A nanobody facing a helical surface must fit nonpolar side chains into shallow gaps while finding partners for the polar and charged groups around them. The target here, a corrinoid adenosyltransferase from Verrucomicrobiota, poses this problem with a site that mixes valine, leucine and methionine with amides, acids and bases. All structures and outcomes below come from prediction, not measurement, and real binding may differ.

Target: MSIATKTGDDGTTALLFRKRVSKTHPRVMTYGRVDELSSALGLCRAFSQDEVTKAAILQIQQQLIHFMGELATDDEDQERYQEKYGKDAITMDMVDRFSDLVKEKEETVTFRGWTFAGETVADAFFDQARTTCRRAERGVVALKESGATIRPELIQYLNRLADLLWLWGREHA

Starting nanobody: DVQLQESGGGLVQAGGSLRLSCAASGSTFIFYALGWWRQAPGKEREFVARIKSGGRITLADSVKGRFTISIDSAENTLALQMNRLKPEDTAVYYCFAKNGKEYWGQGTQVTVSS

Predicted complex (target, then binder):
């Protein structure tokens, strides 16, 4: 069995529940940006020496699997998605936990004025993940503005995660 | 929804070693502080060790040089390596985690015989 299945050679792919769409479908493009974010987080995790942070990033990457699954579900299948996968969906509690972590780090991270990322390999990757996260957030907002069904938790999750990634970058500088 | 479960407790002779582990189960979650507390019979629960995001480790004075706290981020487990154990280390040891909310395990008994 080859990993090259060729089922997408005509420029189409499948959303969840077997709906075929263009590879440029707004939902496909948007979850692709979240996939890029997950890859950027993988570099952060690989180069961080902070075991607490590495554990947190792995949990975020697992949450992003379900984030992408929800994005990959067309409007007409959203109720079906929640019935099957709702126990693993992105929740407001997850966003609140990011907010709590941001507050904790703001109390302990010394702000020494404006600097560019890149003092260390790790801080550079965290800053790249931050910008990738903001790009993914803009993608989700654009998807919602086009009329797609998008829960507010998804946008808030990415918005708050970007703040956390900035602070993690400072800690790794 | 988040449950912490300790393991590795037991009976050991003074001077010996034990390794406690704590695993989290339930929903996926993010913590910024993890640690260990202990409670001896008739005493208040006391701090033992903590590791915070940023890598800062804090140990109680009574265990410095003998106990080591660590995380296996791939397995999402917290550990406490306890060396040169003394009878006064006898207690129920509780895993603790924090992310804006506080989470406690059910505890594991450590008994150090003289």
């Amino acid at each position: 069995m080859s990993i090259a299945t060729k089922t997408g050679d005509d420029g189409t792919t499948a959303l969840l529940f077997r709906k075929r769409v263009s590879k440029t479908h707004p939902r496909v493009m948007t979850y692709g940006r979240v996939d890029e974010l997950s890859s950027a987080l993988g570099l952060c995790r690989a180069f961080s020496q902070d075991e607490v942070t590495k554990a947190a990033i792995l949990q975020i990457q697992q949450q992003l699997i379900h984030f992408m699954g929800e994005l990959a579900t067309d409007d007409e299948d959203q109720e079906r998605y929640q019935e099957k996968y709702g126990k693993d969906a992105i929740t407001m509690d997850m966003v609140d936990r990011f907010s709590d972590l941001v507050k904790e780090k703001e109390e302990t991270v010394t702000f020494r004025g404006w600097t560019f990322a890149g003092e260390t390999v790790a801080d550079a990757f965290f800053d790249q993940a931050r910008t990738t996260c903001r790009r993914a957030e803009r993608g989700v907002v654009a998807l919602k503005e086009s009329g797609a069904t998008i829960r507010p938790e998804l946008i808030q999750y990415l918005n708050r995660l970007a703040d956390l990634l900035w602070l993690w970058g400072r800690e790794h500088a | 929804d988040v449950q912490l479960q300790e393991s590795g407790g037991g009976l050991v002779q003074a001077g010996g070693s034990l390794r406690l582990s704590c695993a989290a189960s339930g929903s996926t979650f993010i913590f910024y502080a993890l640690g260990w507390w202990r409670q001896a019979p008739g005493k208040e629960r006391e701090f033992v060790a903590r590791i915070k995001s940023g890598g800062r480790i804090t140990l109680a004075d009574s265990v410095k040089g003998r106990f080591t706290i660590s995380i296996d981020s791939a397995e999402n487990t917290l550990a406490l390596q306890m060396n040169r154990l003394k009878p006064e280390d006898t207690a129920v040891y509780y895993c603790f985690a924090k992310n804006g909310k506080e989470y406690w395990g059910q505890g594991t008994q450590v008994t150090v015989s003289s």

Residues are numbered sequentially along each chain, without an antibody numbering scheme. Each candidate carries replacements in the binder and is compared with the template, the best design so far.

## Leu34 to Val

Leu34, in CDR1, packs against target Val52. With Val in its place, predicted binding is much weaker, and no reliable complex emerges. The shorter side chain probably fails to fill the same space.

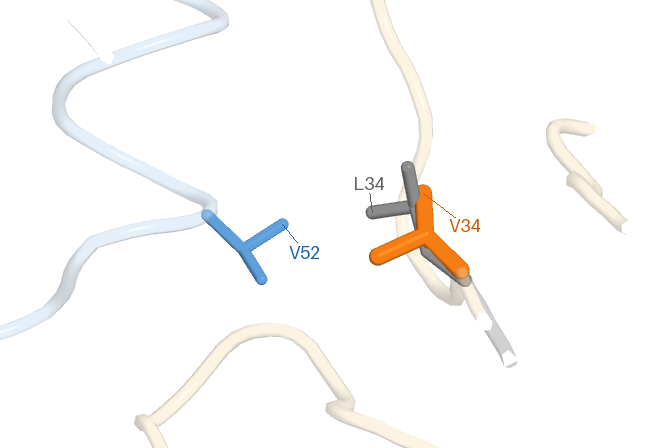
Leu34 to Val beside target Val52, with the old side chain gray, the new one orange and target residues blue. Each close-up shows one of several predicted models, with close polar atoms joined by dashes; a bond that most other predictions lack is treated as absent in the text.

## Tyr103 to Arg

Tyr103, in CDR3, only grazes target Arg97. Predicted binding is stronger, and this candidate becomes the template.

Arg103 lies near the like charge of target Arg97, so its own contacts do not explain the gain. Elsewhere, binder Phe29 gains packing on target Ala55 and Gln59, and binder Ile30 on target Phe98. Binder Lys52 loses its salt bridge to target Glu104, and binder Ser73 loses contacts with target Glu51 and Lys54.

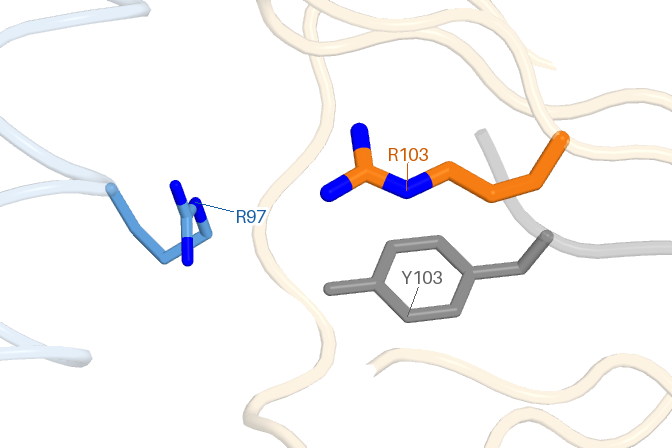
Tyr103 to Arg, with target Arg97.

## Ile51 to Leu

Ile51, in CDR2, also rests on target Val52. The isomer gives much weaker predicted binding. Leu still reaches the valine, and binder Ile71 gains contact with target Ala55, but binder Leu34 loses its packing and Phe29 its backbone hydrogen bond to target Gln59. Moving the branch point may disturb how neighboring side chains fit.

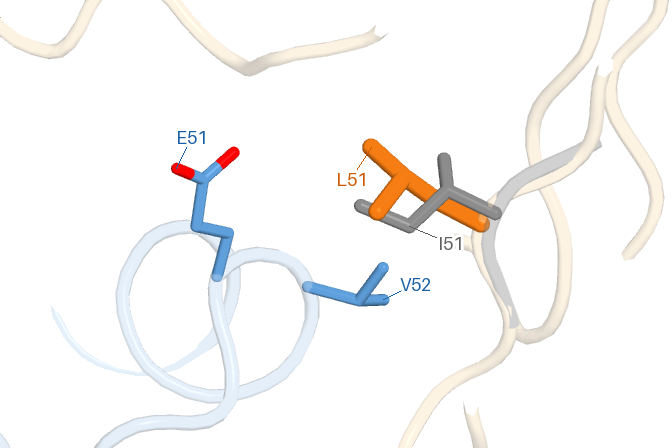
Ile51 to Leu, with target Glu51 and Val52.

## Lys52 to Phe and Gly54 to Phe

In CDR2, Lys52 brushes target Asp50 and Val52, while the Gly54 backbone hydrogen-bonds to that aspartate. Predicted binding is far weaker, with no dependable binding geometry. Two rings may crowd the loop, though their effects cannot be separated.

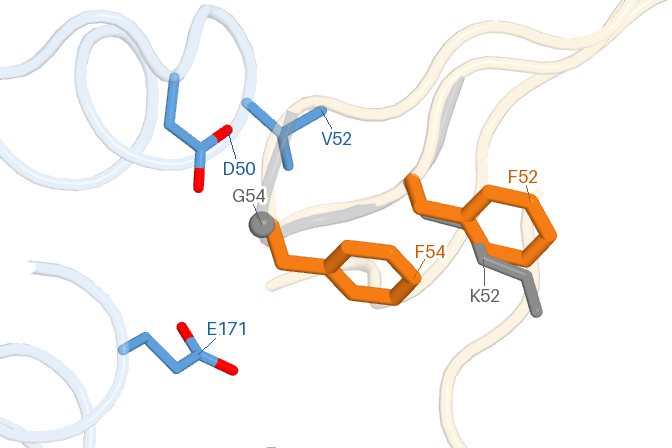
Lys52 to Phe and Gly54 to Phe, laid onto the template's pose near target Asp50, Val52 and Glu171.

## Thr28 to Tyr

Thr28, in CDR1, lightly touches target Gln59, Gln63, Met94 and Arg97. Tyr makes predicted binding much weaker and leaves the placement uncertain. A space bordered by so many residues may be too small for a ring.

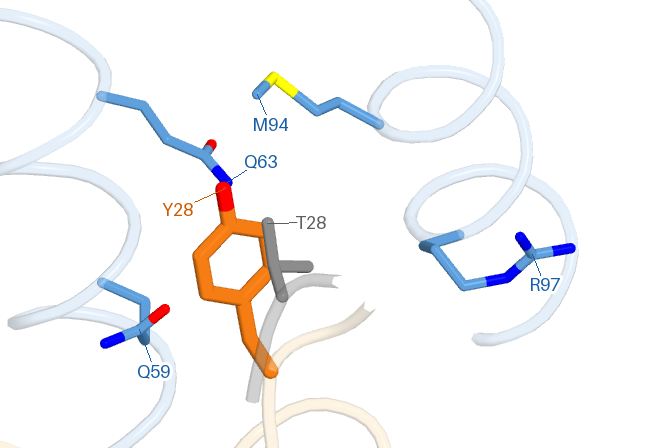
Thr28 to Tyr, laid onto the template's pose among target Gln59, Gln63, Met94 and Arg97.

## Tyr32 to Phe and Asn99 to Asp

Tyr32, in CDR1, packs on target Leu101 and Glu104. Asn99, in CDR3, hydrogen-bonds to the backbone of target Arg97 and Leu101 and packs against Asp100 and Leu101. Together the replacements yield weaker predicted binding.

Phe32 keeps the packing. Asp99 forms a salt bridge with target Arg97 but gives up the backbone bonds, and binder Ser53 loses its bond to target Thr53. Asp lacks the amide's hydrogen-bond donor, a plausible cause, although the missing Tyr hydroxyl could contribute.

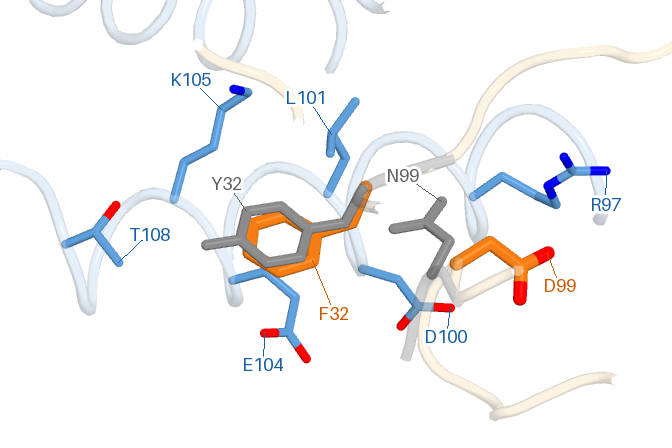
Tyr32 to Phe and Asn99 to Asp, with target Arg97, Asp100, Leu101 and Glu104.

## Gly54 to Tyr and Arg103 to Lys

Gly54 bonds through its backbone to target Asp50, and Arg103 sits near target Arg97. This pair is predicted to bind far more weakly, without a convincing pose. Adding a ring to glycine is the more drastic change and the likelier cause, but it is not isolated here.

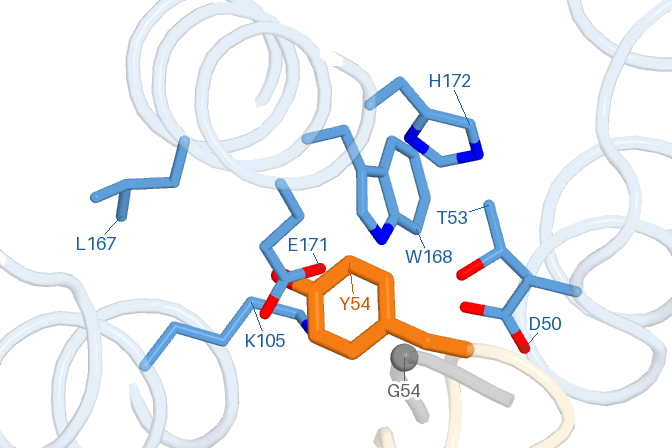
Gly54 to Tyr, laid onto the template's pose near target Asp50, Lys105, Trp168 and Glu171.

## Ser53 to Gly

Ser53, in CDR2, packs on target Val52 and hydrogen-bonds to Thr53 and Lys105. Without its side chain, predicted binding is much weaker and the complex is poorly defined. The hydroxyl probably anchors the loop, which glycine would also make more flexible.

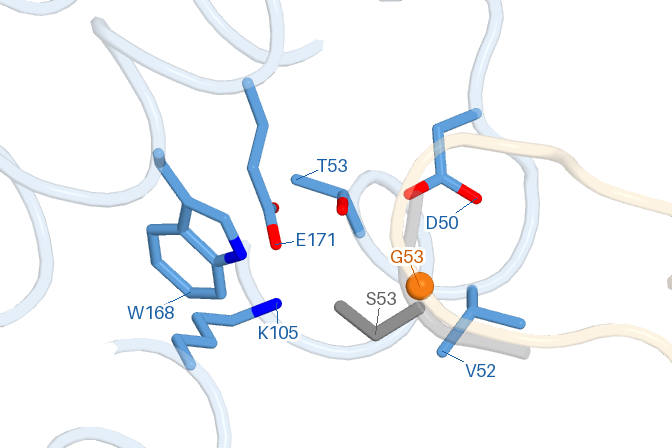
Ser53 to Gly, with target Val52, Thr53 and Lys105.

## Phe29 to Ala

Phe29, in CDR1, lies against target Ala55 and Gln59, and its backbone hydrogen-bonds to the glutamine. Predicted binding becomes much stronger, and Ala29 joins Arg103 in the template.

Ala itself hardly meets target Gln59. However, binder Ser27 gains a backbone bond to target Gln63, and binder Thr28 now packs on and hydrogen-bonds to target Asp93. Removing the ring seems to let CDR1 settle differently. This apparently outweighs contacts lost between binder Ile30, Gly55 and Lys98 and target Phe98, Asp50 and Glu104, respectively.

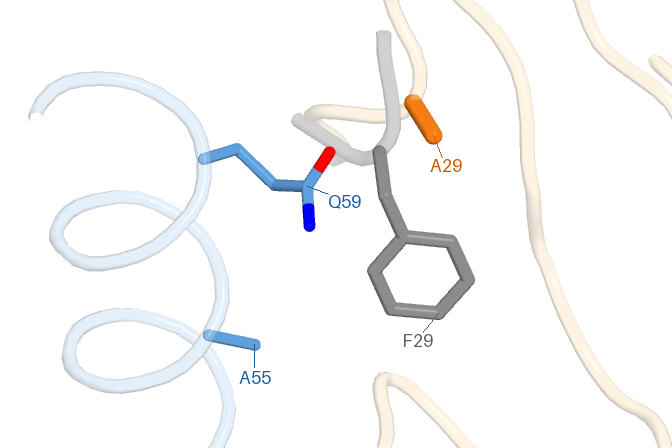
Phe29 to Ala, with target Ala55 and Gln59.

## Gly26 to Asp and Ser53 to Gly

Gly26, in CDR1, skims target Gln59, while Ser53 still touches target Val52, Thr53 and Lys105. The result is far weaker predicted binding, with no trustworthy pose. Removing the serine side chain was enough to do this earlier, so little can be concluded about Asp26.

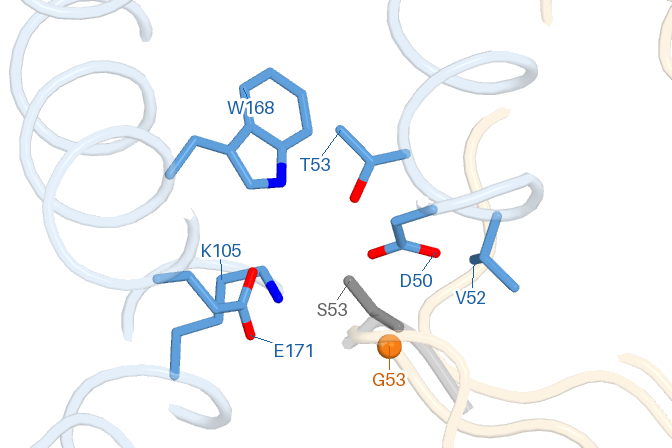
Ser53 to Gly, laid onto the template's pose beside target Val52, Thr53 and Lys105.

## Ser27 to Asn

Ser27 hydrogen-bonds through its backbone to target Gln63. Predicted binding is essentially unchanged, so the template keeps Ser. Asn preserves the bond, which needs no particular side chain, and adds packing on target Met94 without evident benefit.

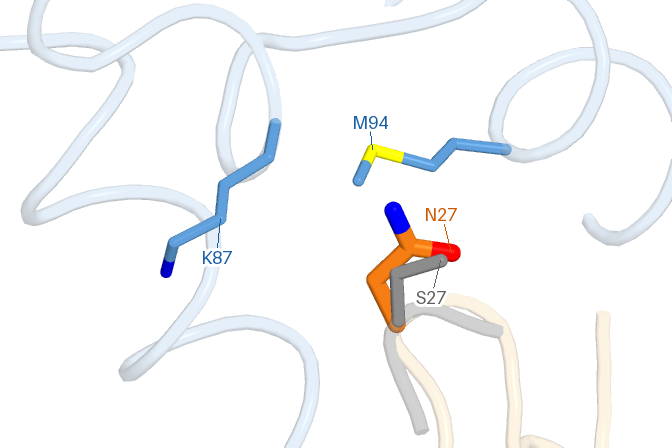
Ser27 to Asn, with target Lys87 and Met94.

## Gly100 to Lys

The binder's Gly100, in CDR3, makes glancing contact with the target's Asp100. Lys gives much weaker predicted binding, and no clear complex forms in the model. Despite the opposite charge nearby, the loop may need glycine's small size or backbone freedom.

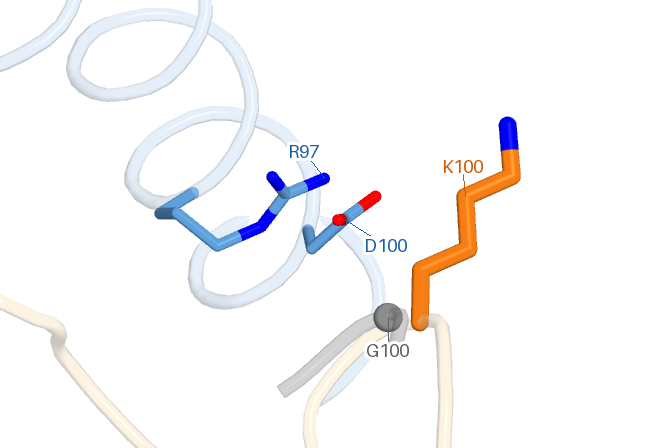
Gly100 to Lys, laid onto the template's pose near target Arg97 and Asp100.

## Thr28 to Phe and Gly100 to Phe

Thr28 now hydrogen-bonds to target Asp93 and packs against Asp93, Met94 and Arg97, while Gly100 just reaches target Asp100. Predicted binding is again far weaker, with the pose unresolved. Each position has already fared badly with a large side chain, so crowding at either could be responsible.

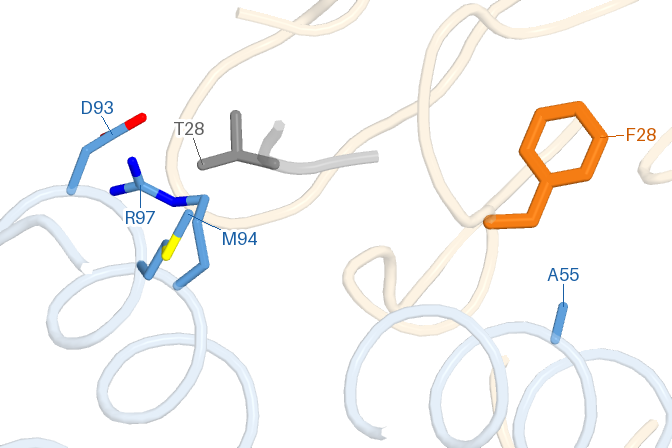
Thr28 to Phe, laid onto the template's pose near target Asp93, Met94 and Arg97.

## Thr28 to Asn

Here Thr28, with its contacts to target Asp93, Met94 and Arg97, is replaced alone. Predicted binding stays about level, and the template stands. Asn hydrogen-bonds to target Gln63 and Asp93 and keeps the Met94 contact, while binder Ala29 gains a backbone bond to target Gln59. The new bonds may simply offset lost packing on target Asp93 and Arg97.

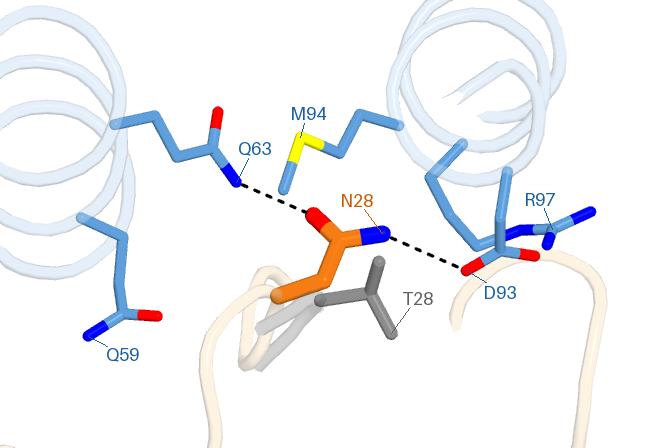
Thr28 to Asn, with target Gln59, Gln63, Asp93, Met94 and Arg97.

## Asn99 to Glu

Asn99 hydrogen-bonds to the backbone of target Arg97 and Leu101. With Glu, predicted binding is much weaker and the arrangement unreliable. Like Asp, Glu cannot donate a side-chain hydrogen bond to a backbone carbonyl, and its extra length may worsen the fit.

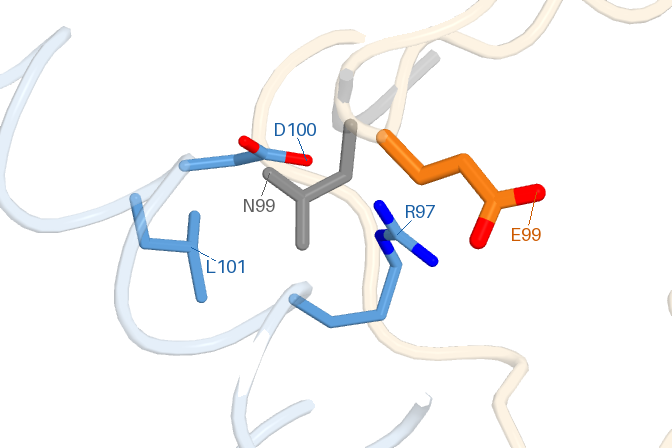
Asn99 to Glu, laid onto the template's pose beside target Arg97, Asp100 and Leu101.

## Ser27 to Ala and Tyr32 to His

The Ser27 backbone bonds to target Gln63, and Tyr32 covers target Leu101 and Glu104. This candidate shows far weaker predicted binding and no well-supported pose. The smaller, more polar His may cover the leucine poorly, but a cost from Ala27 cannot be excluded.

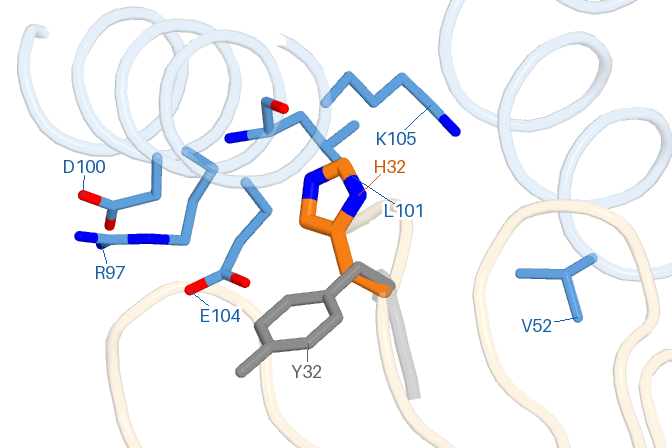
Tyr32 to His, laid onto the template's pose near target Leu101, Glu104 and Lys105.

## Ser27 to Asn and Thr28 to Asn

Ser27 contacts target Gln63, and Thr28 contacts target Asp93, Met94 and Arg97. Although each replacement was neutral alone, together they give stronger predicted binding, and both enter the template.

The contacts seen with each single replacement return, and Asn27 adds a hydrogen bond to the backbone of target Lys87. Asn28 may position the loop so that its neighbor can reach this extra partner.

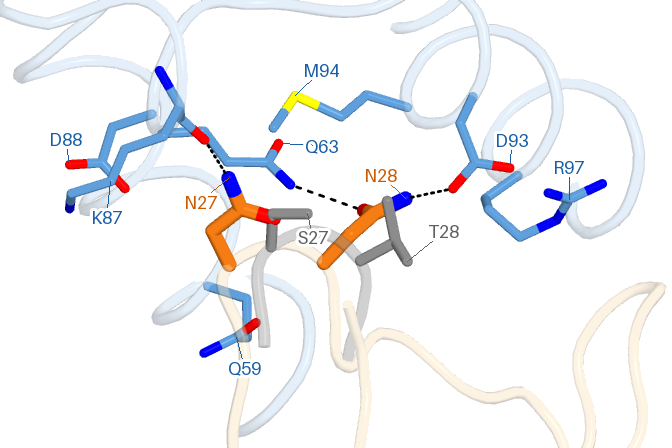
Ser27 to Asn and Thr28 to Asn, with target Gln63, Lys87, Asp93 and Met94.

## Gly54 to Ser

Gly54 retains its backbone bond to target Asp50. Ser makes predicted binding much weaker, and the model finds no secure placement. Since this small side chain fares as badly as the candidates with Phe or Tyr here, the loop probably needs a backbone conformation or close approach that glycine permits.

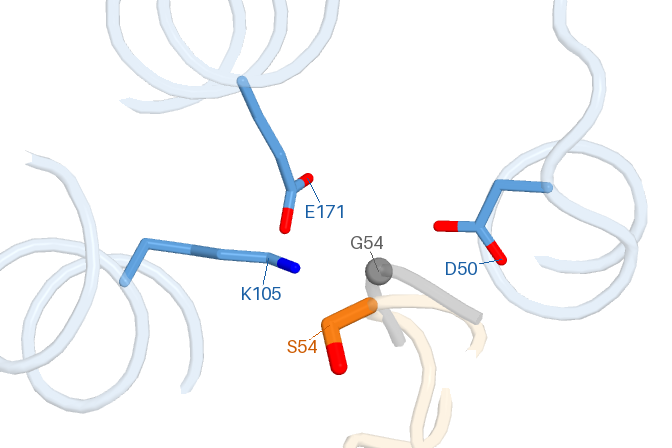
Gly54 to Ser, laid onto the template's pose near target Asp50, Lys105 and Glu171.

## What this target wants from a binder

The best design carries Asn27, Asn28, Ala29 and Arg103. Its interface is modelled with confidence, and its predicted binding is much stronger than that of the starting nanobody.

Final nanobody: DVQLQESGGGLVQAGGSLRLSCAASGNNAIFYALGWWRQAPGKEREFVARIKSGGRITLADSVKGRFTISIDSAENTLALQMNRLKPEDTAVYYCFAKNGKERWGQGTQVTVSS

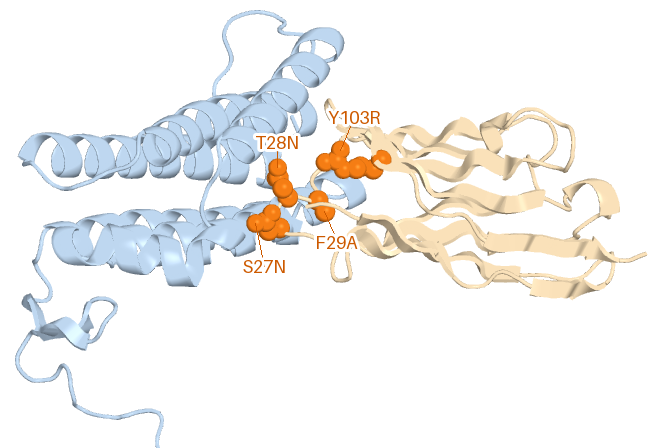
The final complex, with the target pale blue, the binder pale orange and side chains that differ from the start as orange spheres.

In CDR1, the predictions favor paired amides at 27 and 28, facing target Gln63, Lys87, Asp93 and Met94, followed by a small residue at 29. They favor keeping Leu34 and Ile51 against target Val52, the Ser53 hydroxyl beside target Thr53 and Lys105, and the Asn99 amide against the target backbone. Arg is preferred to Tyr at 103, for reasons that remain unclear.

Binder Tyr32 stays on target Leu101 and Glu104, though it was never replaced alone. Binder Ile30, Ile71, Ser73 and Lys101 also form part of the interface, the lysine through a salt bridge to target Asp93, but their requirements are untested.

The predictions disfavor rings at binder positions 28 and 29, acids at 99, and replacing the glycines at 54 and 100. Overall, they favor close fit and well-placed hydrogen bonds over added bulk or a charge chosen only to match its neighbor.